# Reading a nanobody interface with translation initiation factor IF-2

The starting design is a 124-residue nanobody modelled against translation initiation factor IF-2 from Cellulophaga, possibly a single domain of it. All structures and outcomes here are computed, and none comes from an assay.

Target sequence: MKNIYYSAIFLLCASYTQAQEGSININQDGNIQKLLDIYKSTEEDSDDFQIQIYNGSLSGANSKKSNLDADFPDWKTKIDHVDTDYRVRIKDIKTALEAERKYLEVRKKYPAAIIITPK

Starting design: EVQLLESGGGEVQPGGSLRLSCAASGFTFSDAYMSWYRQAPGKQREWVSIILSDGTTAYAESVKGRFTISRDNAKNTLYLQMSSLRAEDTAVYYCAREPIYDGSNSGSSTPQYWGQGTLVTVKP

Co-folded model of the target and the binder:
């Protein structure tokens, strides 16, 4: 797909150094492995739905995550640090239907919840 | 530009009914998750109900069984049918569009978009 060209590959591709348009510098195996690692990490994050229930201080995030884990002990949750903010997120949501079901359930207690869709 | 305009508020006796409307523009309404919030004087704004783009709904416990959210995608309009109203339902009611993000958006909470509100007063 042409839209893939705007992903990290063109931004990271030193396409300048070698094309730019597909230069011969791509022969370096180490650089290829680094790109694959970035794609694996991005693909894992971008394949999942997430639900964020809090954005704020570390103290607030710890409190919200503790409450969230007590309310939904079978759900995977994580605190993500972004800039100066801490975000409490429900992870490992693989389908839109699962995301919507969990979102409606969690909003009953956490009405600031938002859905984060995969890329 | 996103615009949300609530209407239908007014005074009603306990046990009465009202229907609120919210005219929406500036975004693809049929794709959006839409909510009602309310704020009583001196209190924080609280969530009331949500309707997803596929029509699935959820309600705060305090209004479940009494309030019904619905949407008309052809008219870009959100509704809240309120029945069995009580004094504690007195508040300014706000229509809101819920934010949805992809995972690459860095940095900021997106504010919810909502309108100016419509006042519902349930007189004793």
């Amino acid at each position: 797909m042409k839209n893939i060209y705007y992903s990290a590959i063109f931004l990271l591709c030193a396409s300048y150094t070698q094309a730019q348009e597909g230069s011969i510098n791509i022969n370096q195996d180490g650089n290829i492995q680094k790109l694959l690692d970035i794609y694996k990490s991005t693909e894992e994050d971008s394949d999942d739905f997430q639900i964020q229930i809090y954005n704020g201080s570390l103290s607030g995030a710890n409190s919200k995550k503790s409450n969230l884990d007590a309310d939904f002990p079978d759900w995977k949750t994580k605190i993500d640090h972004v800039d100066t903010d801490y975000r409490v997120r429900i992870k490992d949501i693989k389908t839109a239907l699962e995301a919507e079901r969990k979102y409606l359930e969690v909003r009953k207690k956490y009405p600031a919840a938002i859905i984060i869709t995969p890329k | 530009e996103v615009q949300l305009l609530e209407s239908g508020g007014g005074e009603v006796q306990p046990g009465g009914s009202l229907r609120l409307s919210c005219a929406a523009s500036g975004f693809t309404f049929s794709d959006a998750y839409m909510s009602w919030y309310r704020q009583a004087p001196g209190k924080q704004r609280e969530w009331v109900s949500i309707i997803l783009s596929d029509g699935t709904t959820a309600y705060a416990e305090s209004v479940k069984g009494r309030f019904t959210i619905s949407r008309d995608n052809a008219k870009n309009t959100l509704y809240l049918q309120m029945s069995s109203l009580r004094a504690e339902d007195t508040a300014v009611y706000y229509c809101a569009r819920e934010p949805i993000y992809d995972g690459s958006n860095s940095g900021s909470s997106t504010p919810q978009y909502w309108g100016q509100g419509t006042l519902v007063t349930v007189k004793p």

Numbering runs sequentially along each chain, without an antibody scheme. Target residues are always marked as such; all others are the binder's.

The nanobody covers two surfaces. On the helical one, Tyr33 of CDR1 and Ile50, Leu52, Thr56 and Ala58 of CDR2 gather around target Glu100, Tyr103 and Leu104, while Tyr37, Trp47 and Glu98 meet target Arg107. On the other, CDR3 follows a strand, with Tyr101 forming backbone hydrogen bonds to target Ile115 and Thr117.

Each trial is compared with the working design, the best so far.

## Trial 1: D54S and D102V

Do D54S and D102V leave binding increased, decreased or unchanged?

Prediction: Greatly increased, and both swaps enter the working design. In CDR2, Asp54 sits near the similarly negative target Glu100, whereas serine hydrogen-bonds to it. In CDR3, Val102 rests against target Lys119, which aspartate only grazes. The pose shifts, and Ser104 gains hydrogen bonds to target Gln50 and Arg89. Relief of charge repulsion plausibly helps, but neither swap can be credited alone.

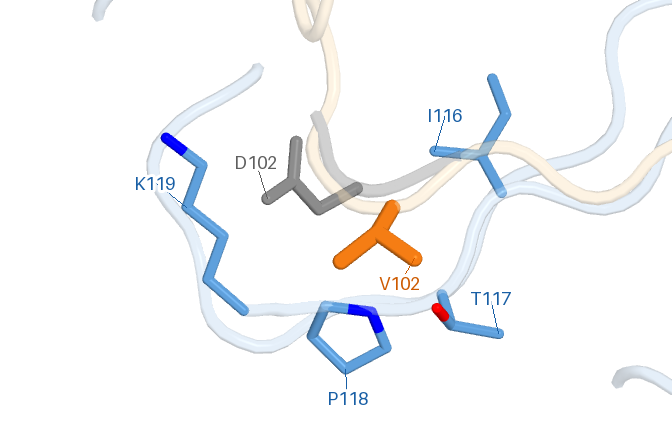
D102V, with the old side chain in gray, the new one in orange, and target Ile116, Thr117, Pro118 and Lys119 in blue. Each close-up shows one of several predicted models, with close polar atoms joined by dashes; a bond that most other predictions lack is treated as absent in the text.

## Trial 2: S35I and G103R

Are S35I and G103R together expected to enhance or reduce affinity?

Prediction: Expected to reduce it sharply, so neither stays. Position 35 in CDR1 only brushes target Arg107, before and after. In CDR3, Arg103 keeps glycine's backbone bond to target Thr117 and adds contacts around target Asp45, Asp48 and Gln50. However, the pose moves and Ser104 loses its hydrogen bonds. Either swap could be responsible.

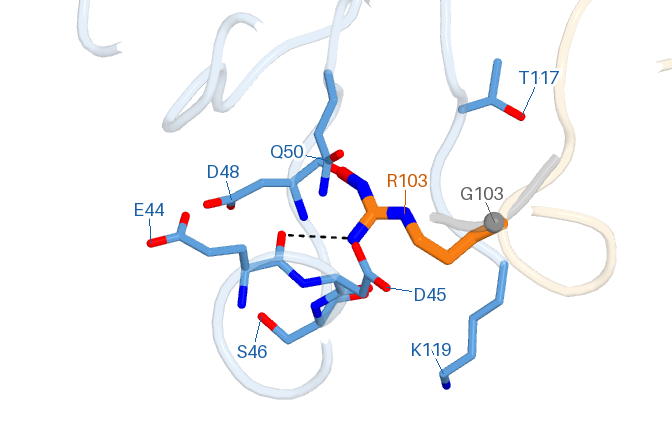
G103R among target residues including Asp45, Asp48, Gln50 and Thr117.

## Trial 3: S35T

Would S35T hurt how this binder sticks to the target?

Prediction: Yes, badly, so Ser35 stays. Threonine, like serine, hardly reaches target Arg107. Elsewhere, Tyr33 gains contact with target Glu100, but Pro99 and Ile100 come away from target Ile114 and Ile115. The extra methyl group may disturb how CDR3 is seated.

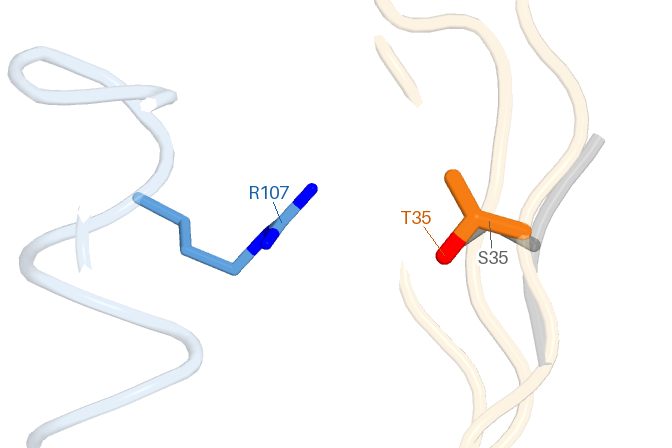
S35T with target Arg107.

## Trial 4: G103D

Gain, loss or no change from G103D?

Prediction: A large loss, and the swap is dropped. Glycine's backbone bond to target Thr117 disappears, leaving aspartate skimming target Ile116. Ile100 also loses target Ile115, and Ser104 loses target Gln50. Glycine may allow a loop shape that residues with side chains adopt less easily.

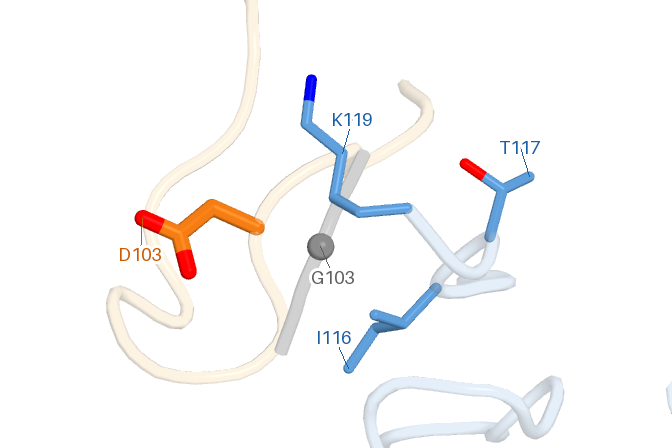
G103D with target Ile116, Thr117 and Lys119.

## Trial 5: L52Y

Is the L52Y variant affinity-enhancing, affinity-reducing or neutral?

Prediction: Strongly affinity-reducing, so Leu52 stays. This CDR2 leucine nestles against target Glu100, Tyr103 and Leu104. The tyrosine variant cannot be placed reliably, so its contacts are unknown. A long, rigid ring may not fit where leucine does.

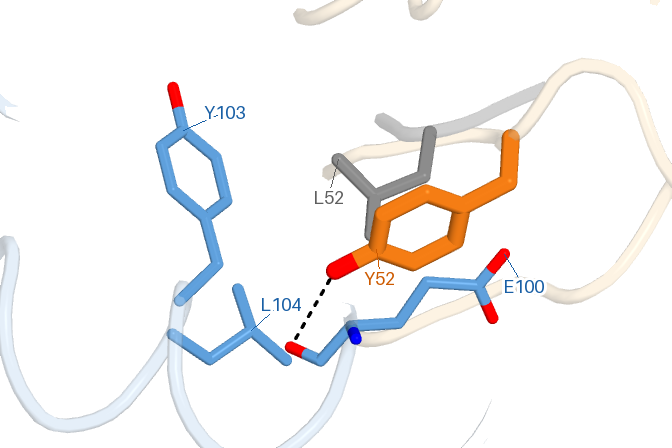
L52Y with target Glu100, Tyr103 and Leu104.

## Trial 6: Y33A

Does Y33A make the nanobody less effective at binding?

Prediction: Yes, far less effective, so Tyr33 stays. Its ring lies against target Tyr103 and Ile115, linking helix and strand, while alanine makes no lasting contact. The binder shifts, and Ile100 picks up target Tyr103 as Ile50 loses it. The rearrangement apparently cannot replace the ring.

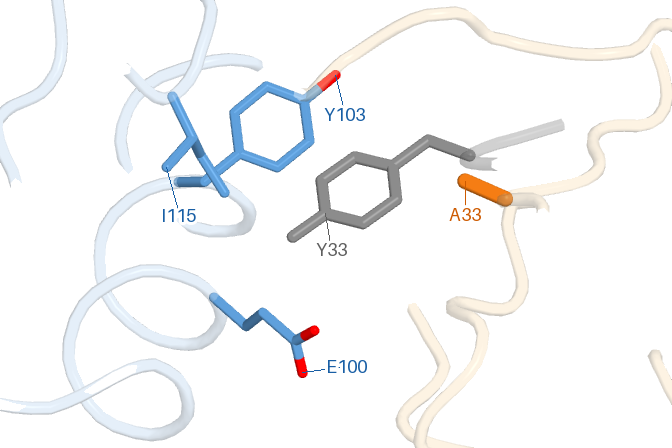
Y33A with target Glu100, Tyr103 and Ile115.

## Trial 7: P99Y

Is binding increased, decreased or unchanged by P99Y?

Prediction: Decreased, so Pro99 stays. In this working design, the CDR3 proline sits against target Ile114, which tyrosine scarcely meets despite its size. Giving up that nonpolar contact with nothing in return may explain the decline.

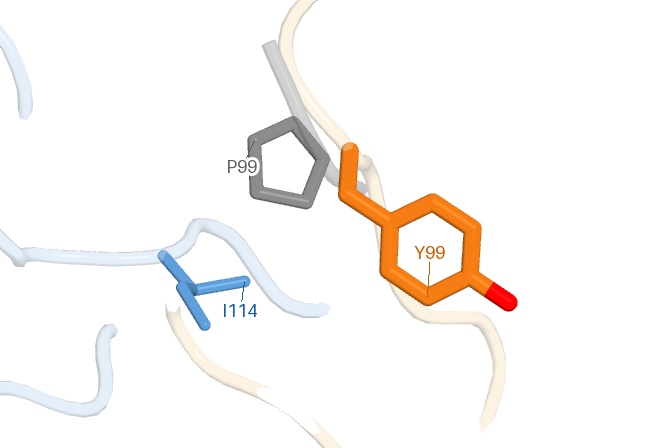
P99Y with target Ile114.

## Trial 8: G103E

Is G103E expected to enhance or reduce affinity?

Prediction: Expected to reduce it, so Gly103 stays. Glutamate preserves the backbone bond to target Thr117, which may be why it costs less than aspartate. Ser104 again loses target Gln50, consistent with a side chain here unsettling the loop.

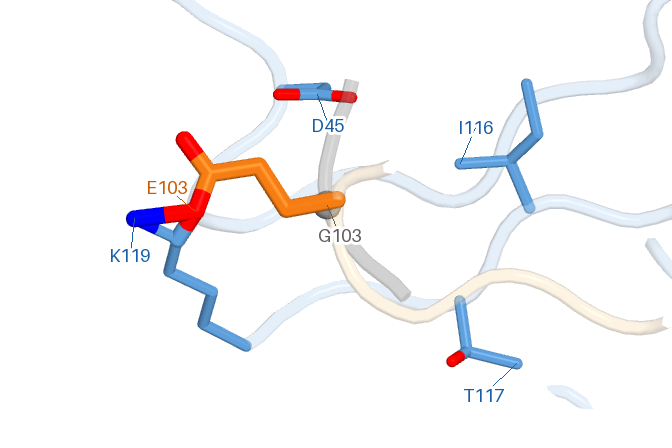
G103E with target Asp45, Ile116, Thr117 and Lys119.

## Trial 9: S54Y

Would S54Y weaken the binder's hold?

Prediction: No, likely no real effect, and Ser54 stays. Tyrosine replaces serine's side-chain hydrogen bond to target Glu100 with a backbone one, and leans on target Ala96 and Glu100. Tyr33 and Ser53 also gain bonds to that glutamate, but Ile50, Pro99 and Ser104 lose contacts. The changes seem to cancel.

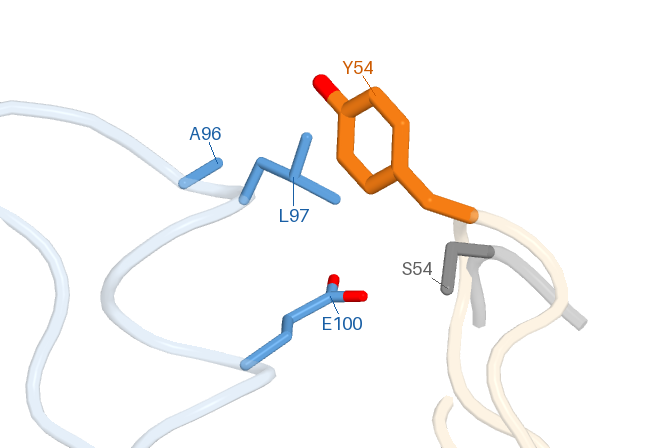
S54Y with target Ala96, Leu97 and Glu100.

## Trial 10: T56L

Gain, loss or no change from T56L?

Prediction: Gain, and T56L joins the working design. In CDR2, threonine touches target Leu104, whereas leucine spreads over target Leu97, Glu100 and Arg101. The larger nonpolar side chain probably covers the helix better, since even charged residues offer hydrocarbon stems. Tyr33 engages target Glu100 and Ser109 meets target Ala112, while Ile50, Pro99 and Tyr101 lose their packing against target Tyr103, Ile114 and Ile116, respectively.

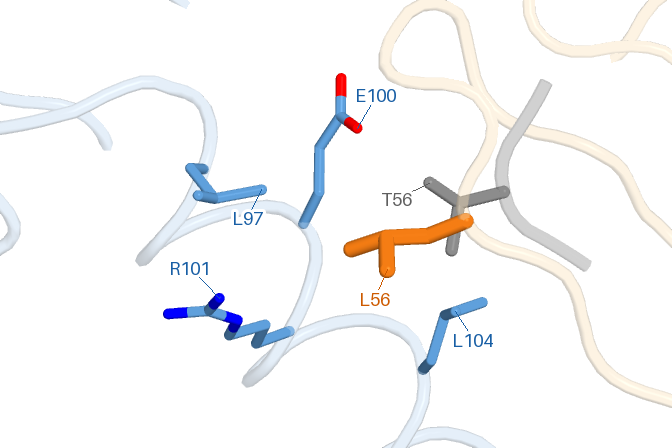
T56L with target Leu97, Glu100, Arg101 and Leu104.

## Trial 11: A58D

Is the A58D variant affinity-enhancing, affinity-reducing or neutral?

Prediction: Affinity-enhancing, and A58D is carried forward. Aspartate keeps alanine's contact with target Leu104 and adds a salt bridge from CDR2 to target Lys108. That charge pairing is the likely benefit, though Asn105 also gains a backbone hydrogen bond to target Arg89.

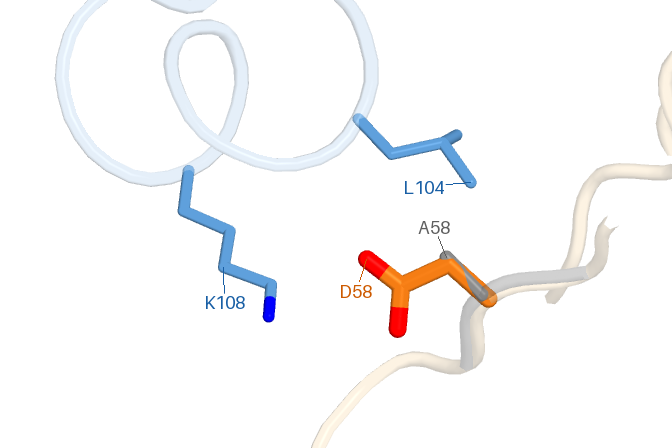
A58D with target Leu104 and Lys108.

## Trial 12: L52R and I100F

Do L52R and I100F make the binder less effective?

Prediction: Yes, much less effective, and both are dropped. Leu52 normally lies on the target helix, and Ile100 of CDR3 on target Ile115. The variant has no trustworthy placement from which to read contacts. Trial 5 makes losing Leu52 a reasonable suspect, but phenylalanine's share is unknown.

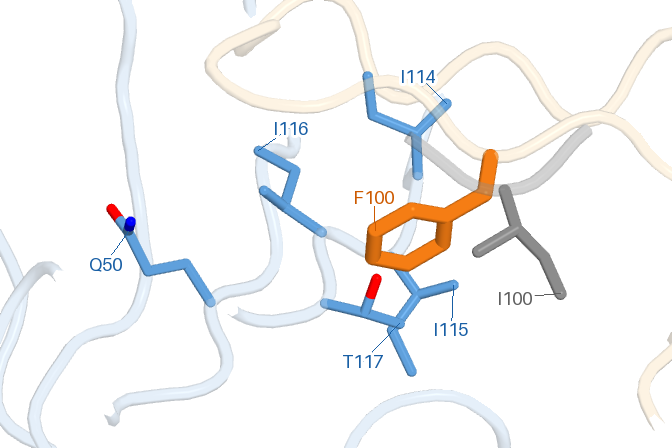
I100F, laid onto the working design's pose, with target Gln50 and Ile114 through Thr117.

## Trial 13: S108E

Does S108E leave binding increased, decreased or unchanged?

Prediction: Essentially unchanged, so Ser108 stays. Both residues make only glancing contact with target Ile114, suggesting that this CDR3 side chain contributes little.

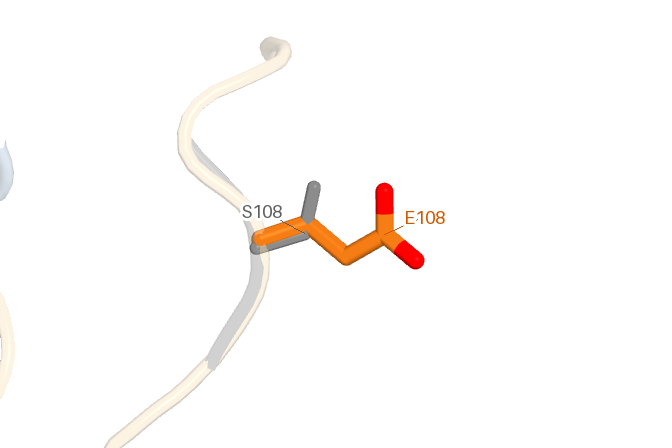
S108E, with no target residue near enough to draw.

## Trial 14: Y101I and G103R

Are Y101I and G103R together expected to enhance or reduce affinity?

Prediction: Expected to reduce it, so neither is kept. Ile101 retains the backbone pairing with target Ile115 and Thr117 and touches target Ile116 as well as Ile114, but loses a further hydrogen bond to target Thr117. Arg103 keeps its backbone bond and reaches target Glu44, Asp45, Asp48 and Gln50. Meanwhile, Val102, Ser104 and Asn105 lose contacts. This fits a preference for Gly103, although the swaps' effects cannot be separated.

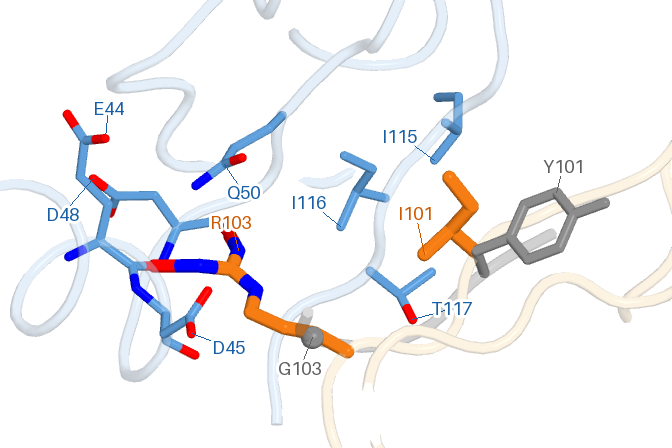
G103R and Y101I with target Glu44, Asp45, Asp48, Gln50 and Ile115 through Thr117.

## Trial 15: P99E

Would P99E hurt how the binder sticks?

Prediction: No, likely little effect, and Pro99 stays. Proline now only grazes target Ile115, and glutamate finds no stable partner. Unlike in trial 7, the packing against target Ile114 is already gone, so there may be little left to lose.

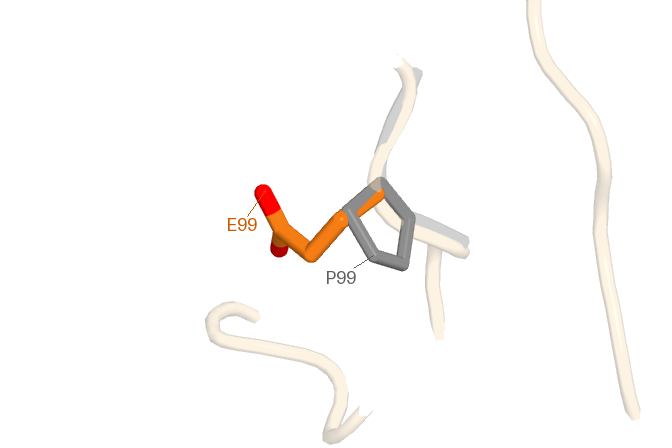
P99E, with no target residue close enough to show.

## Trial 16: V102N

Gain, loss or no change from V102N?

Prediction: No real change, so Val102 stays. Valine's contact with target Lys119 gives way to asparagine's with target Thr117. This position seems to accept a modest uncharged side chain, polar or not.

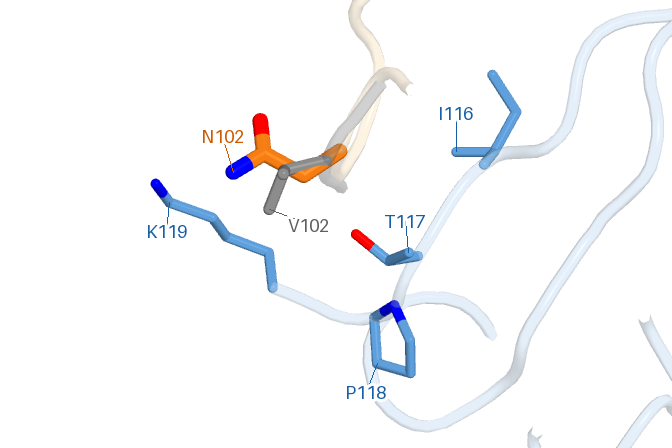
V102N with target Ile116, Thr117, Pro118 and Lys119.

## Trial 17: S109N

Is the S109N variant affinity-enhancing, affinity-reducing or neutral?

Prediction: Neutral, so Ser109 stays. In CDR3, asparagine keeps serine's contact with target Ala112 and adds a hydrogen bond to the backbone of target Pro111. Gly103 also gains one to target Arg89. The contacts do not explain why these bring no benefit.

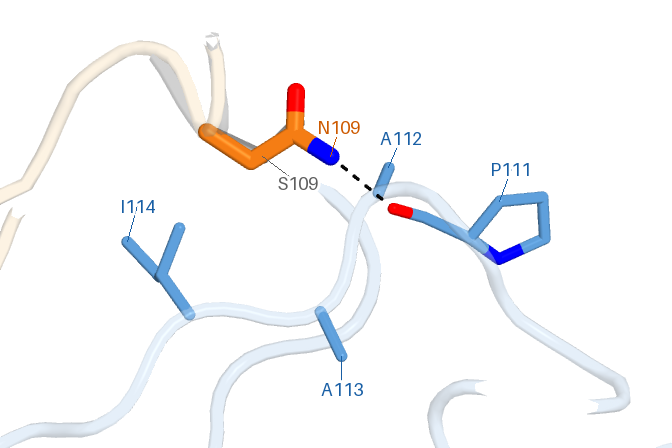
S109N with target Pro111, Ala112, Ala113 and Ile114.

## The final design

The best design overall is the one from trial 11, carrying D54S, T56L, A58D and D102V. It is predicted to bind far better than the start, with a confidently modelled interface.

Final sequence: EVQLLESGGGEVQPGGSLRLSCAASGFTFSDAYMSWYRQAPGKQREWVSIILSSGLTDYAESVKGRFTISRDNAKNTLYLQMSSLRAEDTAVYYCAREPIYVGSNSGSSTPQYWGQGTLVTVKP

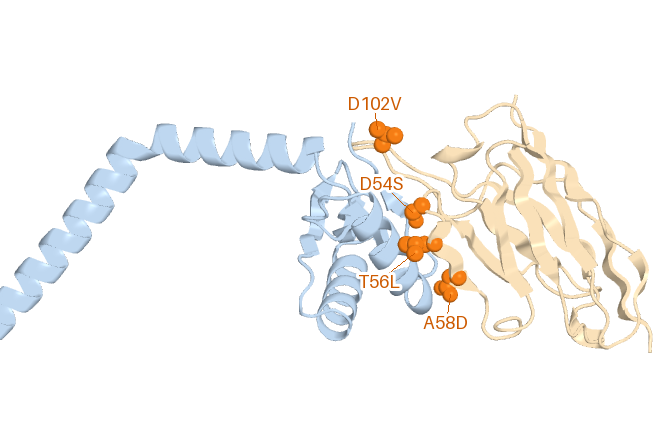
The final complex, with the target in pale blue, the binder in pale orange and side chains that differ from the start as orange spheres.

## What this target wants from a binder

On the helical surface, the predictions favor an aromatic ring at 33 spanning target Tyr103 and Ile115, with leucines at 52 and 56. Charge is best matched locally: an uncharged hydrogen-bonding residue at 54 beside target Glu100, and an acid at 58 facing target Lys108.

Along the strand, they favor a CDR3 that pairs its backbone with target Ile115 and Thr117 through Tyr101 and Gly103, with nonpolar Ile100 alongside. Positions 102, 108 and 109 tolerate the alternatives tried on the final design, as does 99 once its packing is gone.

The predictions argue against stripping the ring from 33, putting tyrosine or probably arginine at 52, placing a branched residue at 35, or giving 103 a side chain. Extra contacts alone do not ensure better predicted binding, especially when neighboring residues lose theirs.